Side-chain chemistry of a minibinder against a Pleurocapsales phytanoyl-CoA dioxygenase

The site on this phytanoyl-CoA dioxygenase from Pleurocapsales posed a mixed chemical problem: hydrophobic side chains, which favor burial, lay beside arginine and lysine, whose charges are costly to remove from water. Every structure and effect on binding described here came from computation, not from measurement.

Target sequence: MFLIARLPLGRKLGELLYSDRDITQKQNYYGKKVSSIFKDIDSEIAVKLIKKDGYYLGLQLSQSILKEILEYAHTANISIDGKRGFEFKYSDKNQATKQYNYQIITANYLAVNSECLAMQKLNNDPKLREIATKYLGKEPVLVRSQMGWTFVGSKQAYAQKGEIGIPTLRFHYDLDDYRALKFFFYLTDVDSLSGSHRCVAGSHKKRKLLHYLVRSQSDQKIADYYGLESIVNICGRAGFGFAEDPFCFHRGSPPITAPRLMIQLEFALNNYGMWKL

Starting binder: MKKPLTPEEKEESIEDIADAIIELAIRSRELKDGIRDGTVNSPKMIRRRLFVMKLLAKVIVKKAKRL

A model of the two together, with the target as the first chain:
Amino acid sequence: MFLIARLPLGRKLGELLYSDRDITQKQNYYGKKVSSIFKDIDSEIAVKLIKKDGYYLGLQLSQSILKEILEYAHTANISIDGKRGFEFKYSDKNQATKQYNYQIITANYLAVNSECLAMQKLNNDPKLREIATKYLGKEPVLVRSQMGWTFVGSKQAYAQKGEIGIPTLRFHYDLDDYRALKFFFYLTDVDSLSGSHRCVAGSHKKRKLLHYLVRSQSDQKIADYYGLESIVNICGRAGFGFAEDPFCFHRGSPPITAPRLMIQLEFALNNYGMWKL
Amino acid sequence: MKKPLTPEEKEESIEDIADAIIELAIRSRELKDGIRDGTVNSPKMIRRRLFVMKLLAKVIVKKAKRL
Repeated sequence: MFLIARLPLGRKLGELLYSDRDITQKQNYYGKKVSSIFKDIDSEIAVKLIKKDGYYLGLQLSQSILKEILEYAHTANISIDGKRGFEFKYSDKNQATKQYNYQIITANYLAVNSECLAMQKLNNDPKLREIATKYLGKEPVLVRSQMGWTFVGSKQAYAQKGEIGIPTLRFHYDLDDYRALKFFFYLTDVDSLSGSHRCVAGSHKKRKLLHYLVRSQSDQKIADYYGLESIVNICGRAGFGFAEDPFCFHRGSPPITAPRLMIQLEFALNNYGMWKL
Repeated sequence: MKKPLTPEEKEESIEDIADAIIELAIRSRELKDGIRDGTVNSPKMIRRRLFVMKLLAKVIVKKAKRL
């Protein structure tokens, strides 16, 4: 039995990965068929669209799951930039800004996977695992499960962000030495001015040779090679979810009018075969 | 083909070089971290990562010579 493949960029999240793996093992240990939040989703159609476009826009959290996660989000501690020891509660954000003399752009719920039952149900949802298994070709491991805020901030604050674990202002794709599928869920209403995710349709299977070497590209270079019509701006109301192959070029957008709360889940394989396409 | 690059081609090439240098630095750090924490644990994995870094270095040099 081989070790869990740890992503280079996600090594600080090893505690979260262990927690997610324990949750997955517990579900498998009990052998129960767990009811899916996403009962009406046709996995074959979802997989076909992900293979074609690199993404699928058909997921929706139930109102009860959304409500429970939002109740957790409003009462639990949030860690500035995912750093332990720099915590605040959502209602205290302005006080925390003064206390730390720091414009808070990102913040994460470090304990959500152990403290929020609705998040645990989402992490163990059999439909999401079925879609990921069919897309990736074998049983994956849930290697990341995160929930966090991206807040409205100044241009200067955002210019200083763009490093690992923080929304970037450039098109990029994740590591190319493993295969993965991500699921994203908006927990706030998201339009083009409130932190929408953008991706480049088909870019997971159509690449300029240089793009296999250089994983981050400017907006202009993306538009020049793929065309503006290939750039998809993903918007939705709270509870909206989508799947994405992280080898698609993608980026976040700085929210201007309202902050964004978002979940991301990552299912991955051992990525020895990255050179096979 | 020895024709000088146009100003637009030079600007694009400079941006490509800068992006490739940054990428090479990121991949070097990822290799170091992966060896340190055991996620890169075979000669084959190391050779694959070094091969990509070698290609990046070659692209940087080739584009720089054209300026």

In the starting model, the binder's first helix formed salt bridges from D16 to target K221, from D19 to target R170, and from E23 and E30 to target R215. Binder R27 paired with target D176. On the second helix, L55 and L56 rested against target L213, while M45, R48 and R49 met target Y272, W275 and D177, respectively. This binder was the first working design.

Trial 1. D16F/E30I ranked far worse than the working design. Both first-helix carboxylates became hydrocarbon side chains, unable to pair with target K221 and R215, and the binder could no longer be placed reliably. Lost charge pairing was a likely cause.

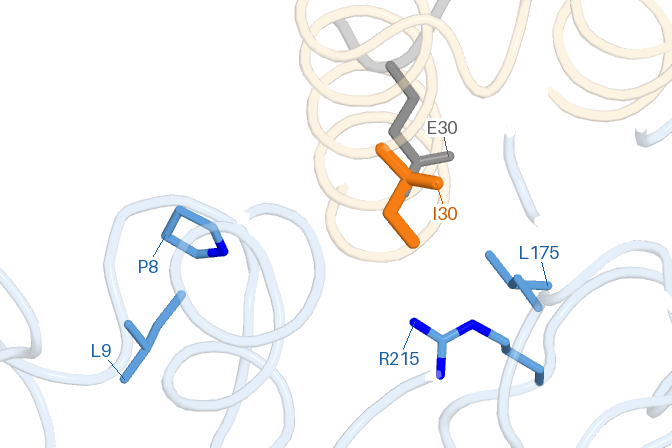
E30I near target L175 and R215, with the old side chain in gray, the new one in orange and target residues in blue. Each close-up shows one of several predicted models, with close polar atoms joined by dashes; the text counts only contacts that most of the models share.

Trial 2. E23M/R27Y underperformed severely in silico, leaving the binding mode uncertain. Besides forming salt bridges, binder E23 and R27 had hydrogen-bonded to the target backbone at R215 and L213, respectively. Methionine and tyrosine probably could not reproduce this network.

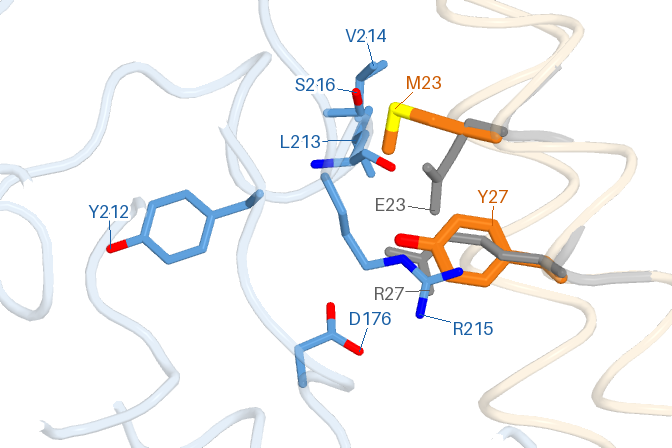
E23M/R27Y laid onto the earlier pose, near target D176, L213, V214 and R215.

Trial 3. With D19E/L56R, the binder ranked far worse and had no dependable placement. Glutamate kept the charge facing target R170 but lengthened its reach, while arginine put a charge where leucine had covered target L213. Either could have been responsible.

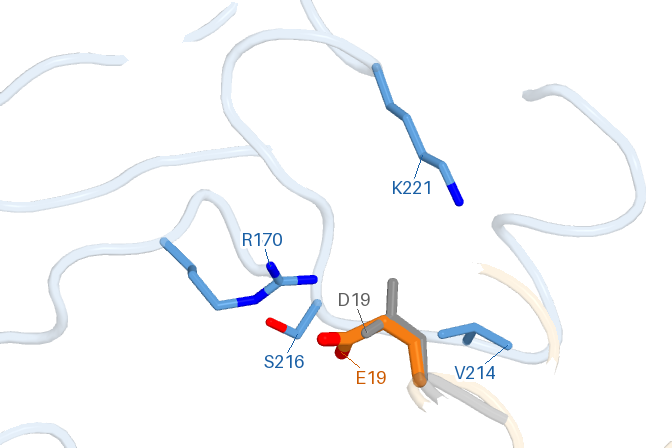
D19E laid onto the earlier pose, near target R170 and K221.

Trial 4. D19Q/R27Y ranked far worse, yielding no trustworthy complex. Neither neutral replacement could keep the original salt bridges to target R170 and D176, which may have helped orient the first helix.

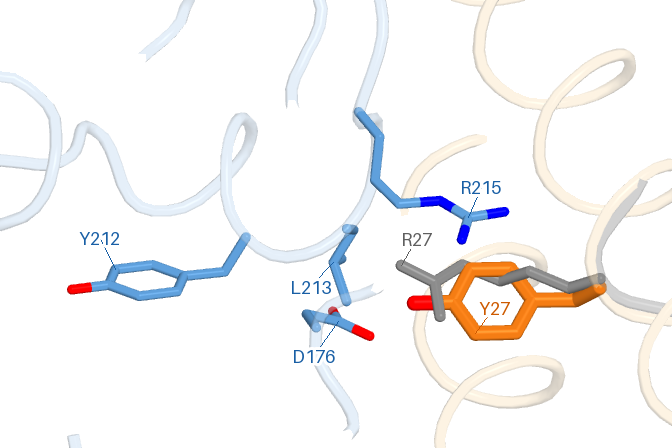
R27Y laid onto the earlier pose, near target D176 and R215.

Trial 5. The E30D/R49H variant underperformed in silico. In a shifted pose, the shorter aspartate only grazed target R215, and histidine found no lasting replacement for the salt bridge to target D177. Reach, as well as charge, seemed to matter for pairing at position 30.

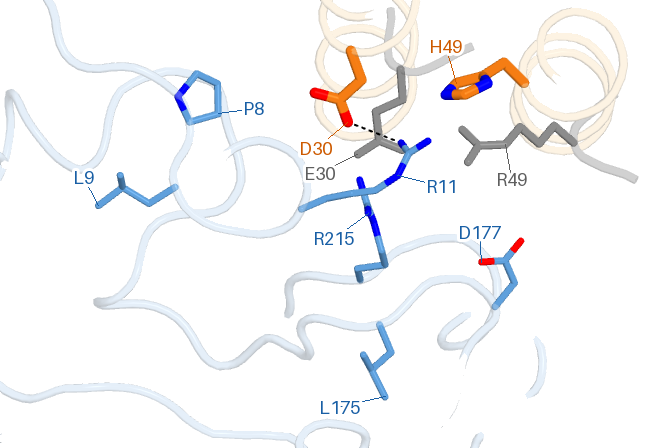
E30D/R49H with target L175, D177 and R215.

Trial 6. E15Q/A20E ranked far worse, and no reliable arrangement emerged. Binder E15 and A20 had only brushed target K221 and V214, respectively, so lost contacts explained little. A carboxylate beside the hydrophobic valine may have been unfavorable.

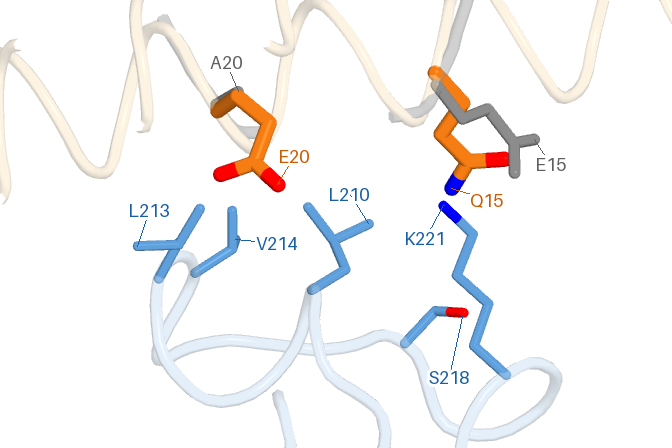
E15Q/A20E laid onto the earlier pose, near target L210, V214 and K221.

Trial 7. Introducing D37L/L56N made the design rank worse. Binder N56 stayed against target L213 and hydrogen-bonded to its backbone, while position 37, previously without a steady partner, skimmed target M274 and K276. The pose moved, adding polar contacts from binder D19 to target K221 and binder R27 to target Y212. These gains perhaps failed to repay the loss of leucine's hydrophobic surface.

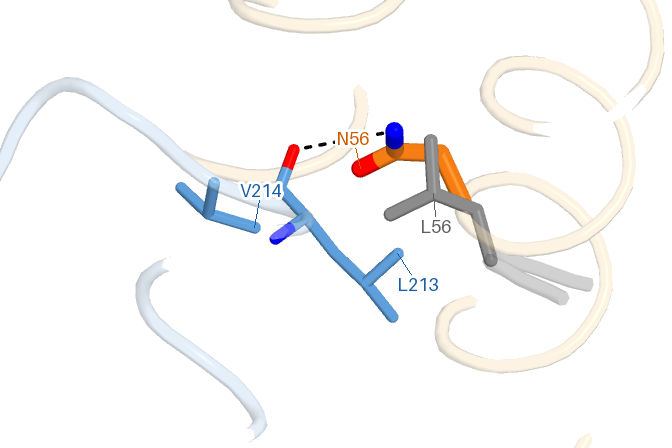
L56N beside target L213 and V214.

Trial 8. D19P/R27Y underperformed by a wide margin in silico and could not be positioned with confidence. The charges paired with target R170 and D176 were removed, and proline may also have distorted the first helix. All three variants containing R27Y fared badly, although none isolated it.

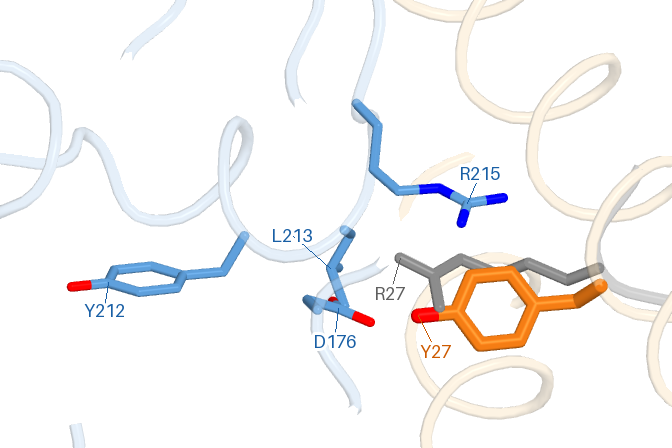
R27Y laid onto the earlier pose, among target D176, Y212, L213 and R215.

Trial 9. E30Y/R48M ranked worse. Position 30 exchanged its salt bridge to target R215 for packing against target L175, and position 48 lost its contact with target W275. As the binder moved, its R27 also stopped resting on target R215. The new aromatic contact apparently did not compensate.

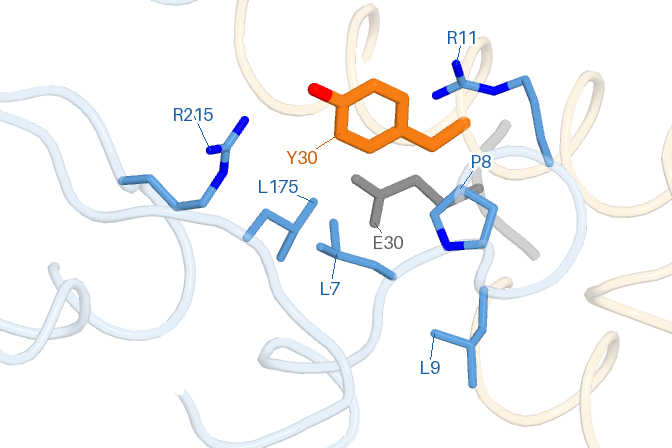
E30Y with target L175 and R215.

Trial 10. D37T/V52I outperformed the working design in silico and replaced it. On the second helix, valine had scarcely reached target L213, whereas isoleucine, one carbon larger, packed against it. Position 37 had no steady partner before or after, but the adjusted pose brought binder T39 onto target M274. Fuller hydrophobic burial was a plausible explanation, though neither mutation was tested alone.

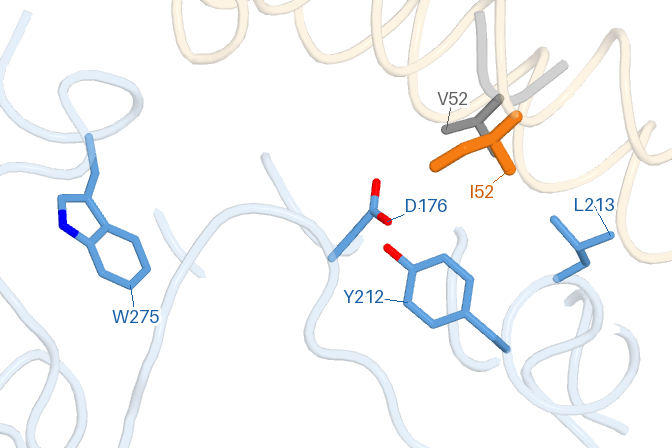
V52I near target Y212 and L213.

Trial 11. Against this new working design, E23F/N41L ranked far worse. Phenylalanine lay along target V214, R215 and S216 in an altered pose, but supplied neither glutamate's salt bridge nor its backbone hydrogen bond to R215. Binder loop position 41 lost a faint contact with target G273. Broader packing seemed a poor substitute for the polar bonds.

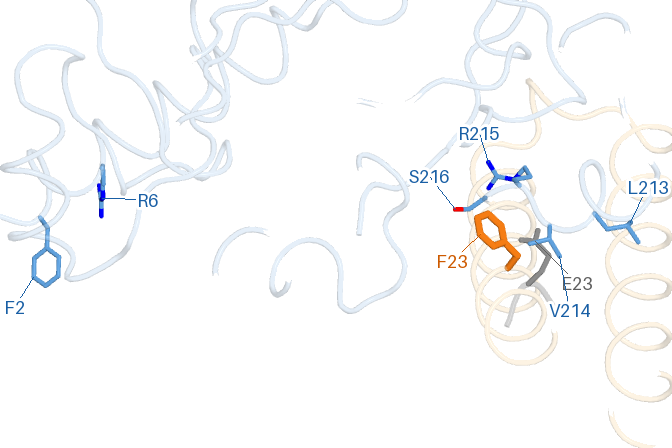
E23F beside target V214, R215 and S216.

Trial 12. The pair A20L/E23Q underperformed in silico. Leucine extended alanine's marginal contact across target L210, L213 and V214, while glutamine kept the backbone hydrogen bond to target R215 without the salt bridge. The repositioned binder gained packing elsewhere but lost the contacts of D19 with target R170 and T39 with target M274. The missing charge pairs may have outweighed the added burial.

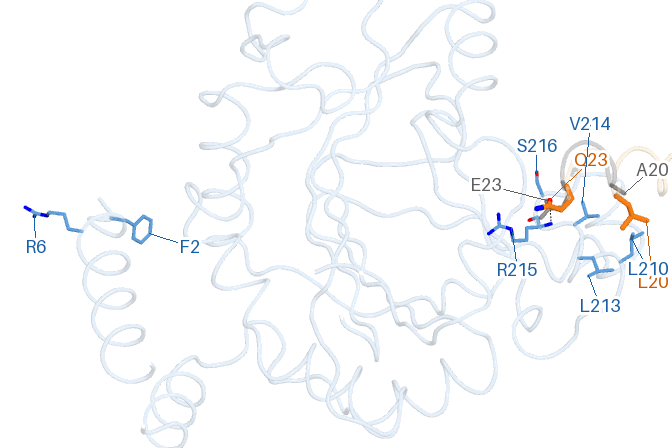
A20L/E23Q with target L210, L213, V214 and R215.

Trial 13. A20E/I26F ranked far worse. Position 26 went from a slight contact with target R215 to packing against target G165 and I166, and glutamate sat at the edge of target L210 and V214. Binder D16 and L56 lost their packing against target L210 and L213 as the pose changed. As in trial 6, charge at position 20 was a possible, unisolated cause.

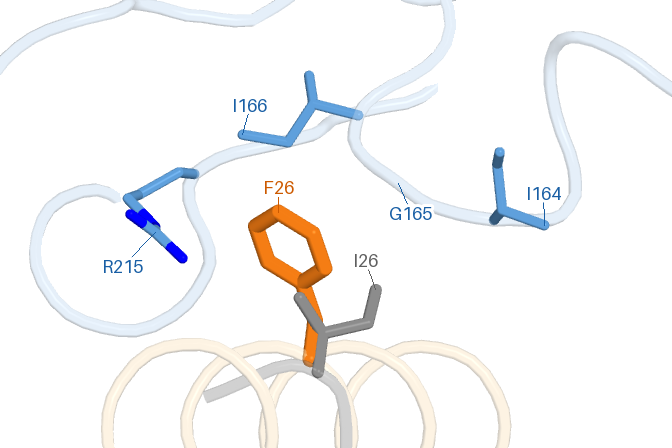
I26F near target G165, I166 and R215, with the old binder laid onto the new pose.

Trial 14. E12S/R48Y ranked better and was carried forward. Where glutamate had hardly touched target K221, serine hydrogen-bonded to it through both backbone and side chain. Binder R48, by then paired with target D177, gave way to a tyrosine that only brushed target Y212. In the new pose, binder E15 hydrogen-bonded to target S218 and lay against K221, while binder T39 left target M274. The added hydrogen bonds may have explained the gain, but either mutation could have driven the shift.

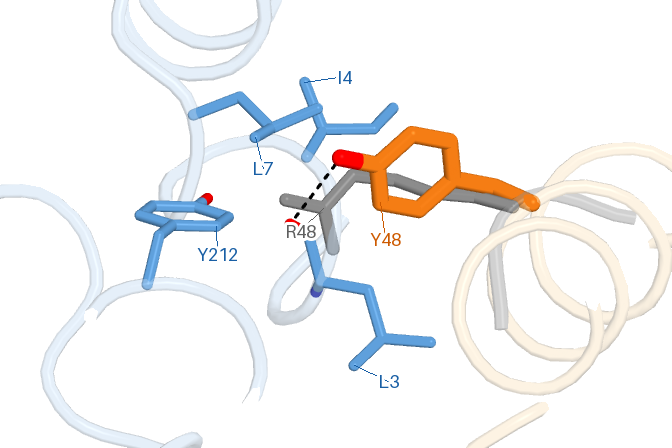
R48Y near target L3, I4, L7 and Y212, with the old binder laid onto the new pose.

Trial 15. R49Y/I52R underperformed the working design in silico. Arginine traded isoleucine's packing against target L213 for a salt bridge to target D176, plus packing and a backbone hydrogen bond at target Y212. Position 49, by then unengaged, gained only a glancing contact with target W275. The pose moved, and binder E23 and R27 lost their hydrogen bonds to the target backbone, probably costing more than was gained.

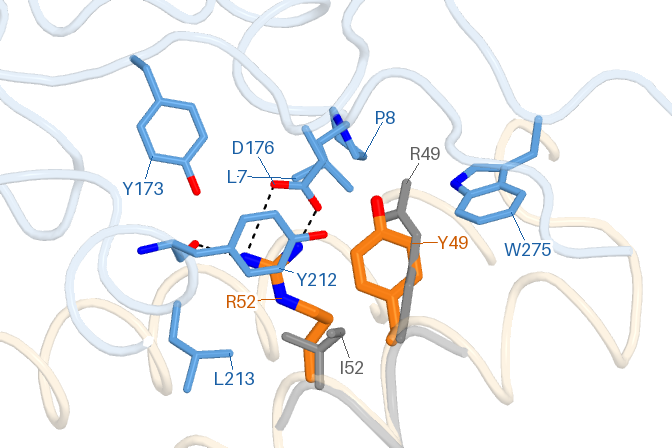
R49Y/I52R near target D176, Y212, L213 and W275, with the old binder laid onto the new pose.

The best design overall, from trial 14, carried E12S/D37T/R48Y/V52I. It ranked far better than the start, and its interface was predicted with confidence.

Final sequence: MKKPLTPEEKESSIEDIADAIIELAIRSRELKDGIRTGTVNSPKMIRYRLFIMKLLAKVIVKKAKRL

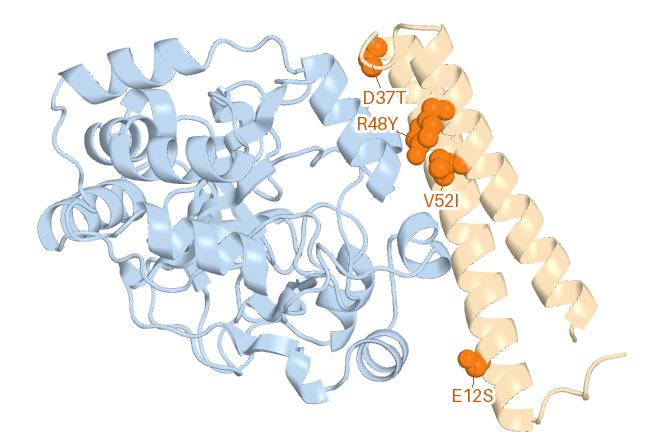
The final complex, with the target in pale blue, the binder in pale orange and the E12S/D37T/R48Y/V52I side chains as orange spheres.

Although paired mutations left individual contributions uncertain, the predictions favored an acidic first helix facing the target's basic residues: D16 for target K221, D19 for target R170, and E23 and E30 for target R215. They also favored hydrogen bonds from binder E23 and R27 to the target backbone, and from binder S12 and E15 to target K221 and S218. On the second helix, aliphatic I52, L55 and L56 suited target L213. Changes to avoid were those that removed the central carboxylates or put tyrosine at binder position 27, charge at position 20, or polar side chains at positions 52 and 56, even when new contacts appeared in exchange.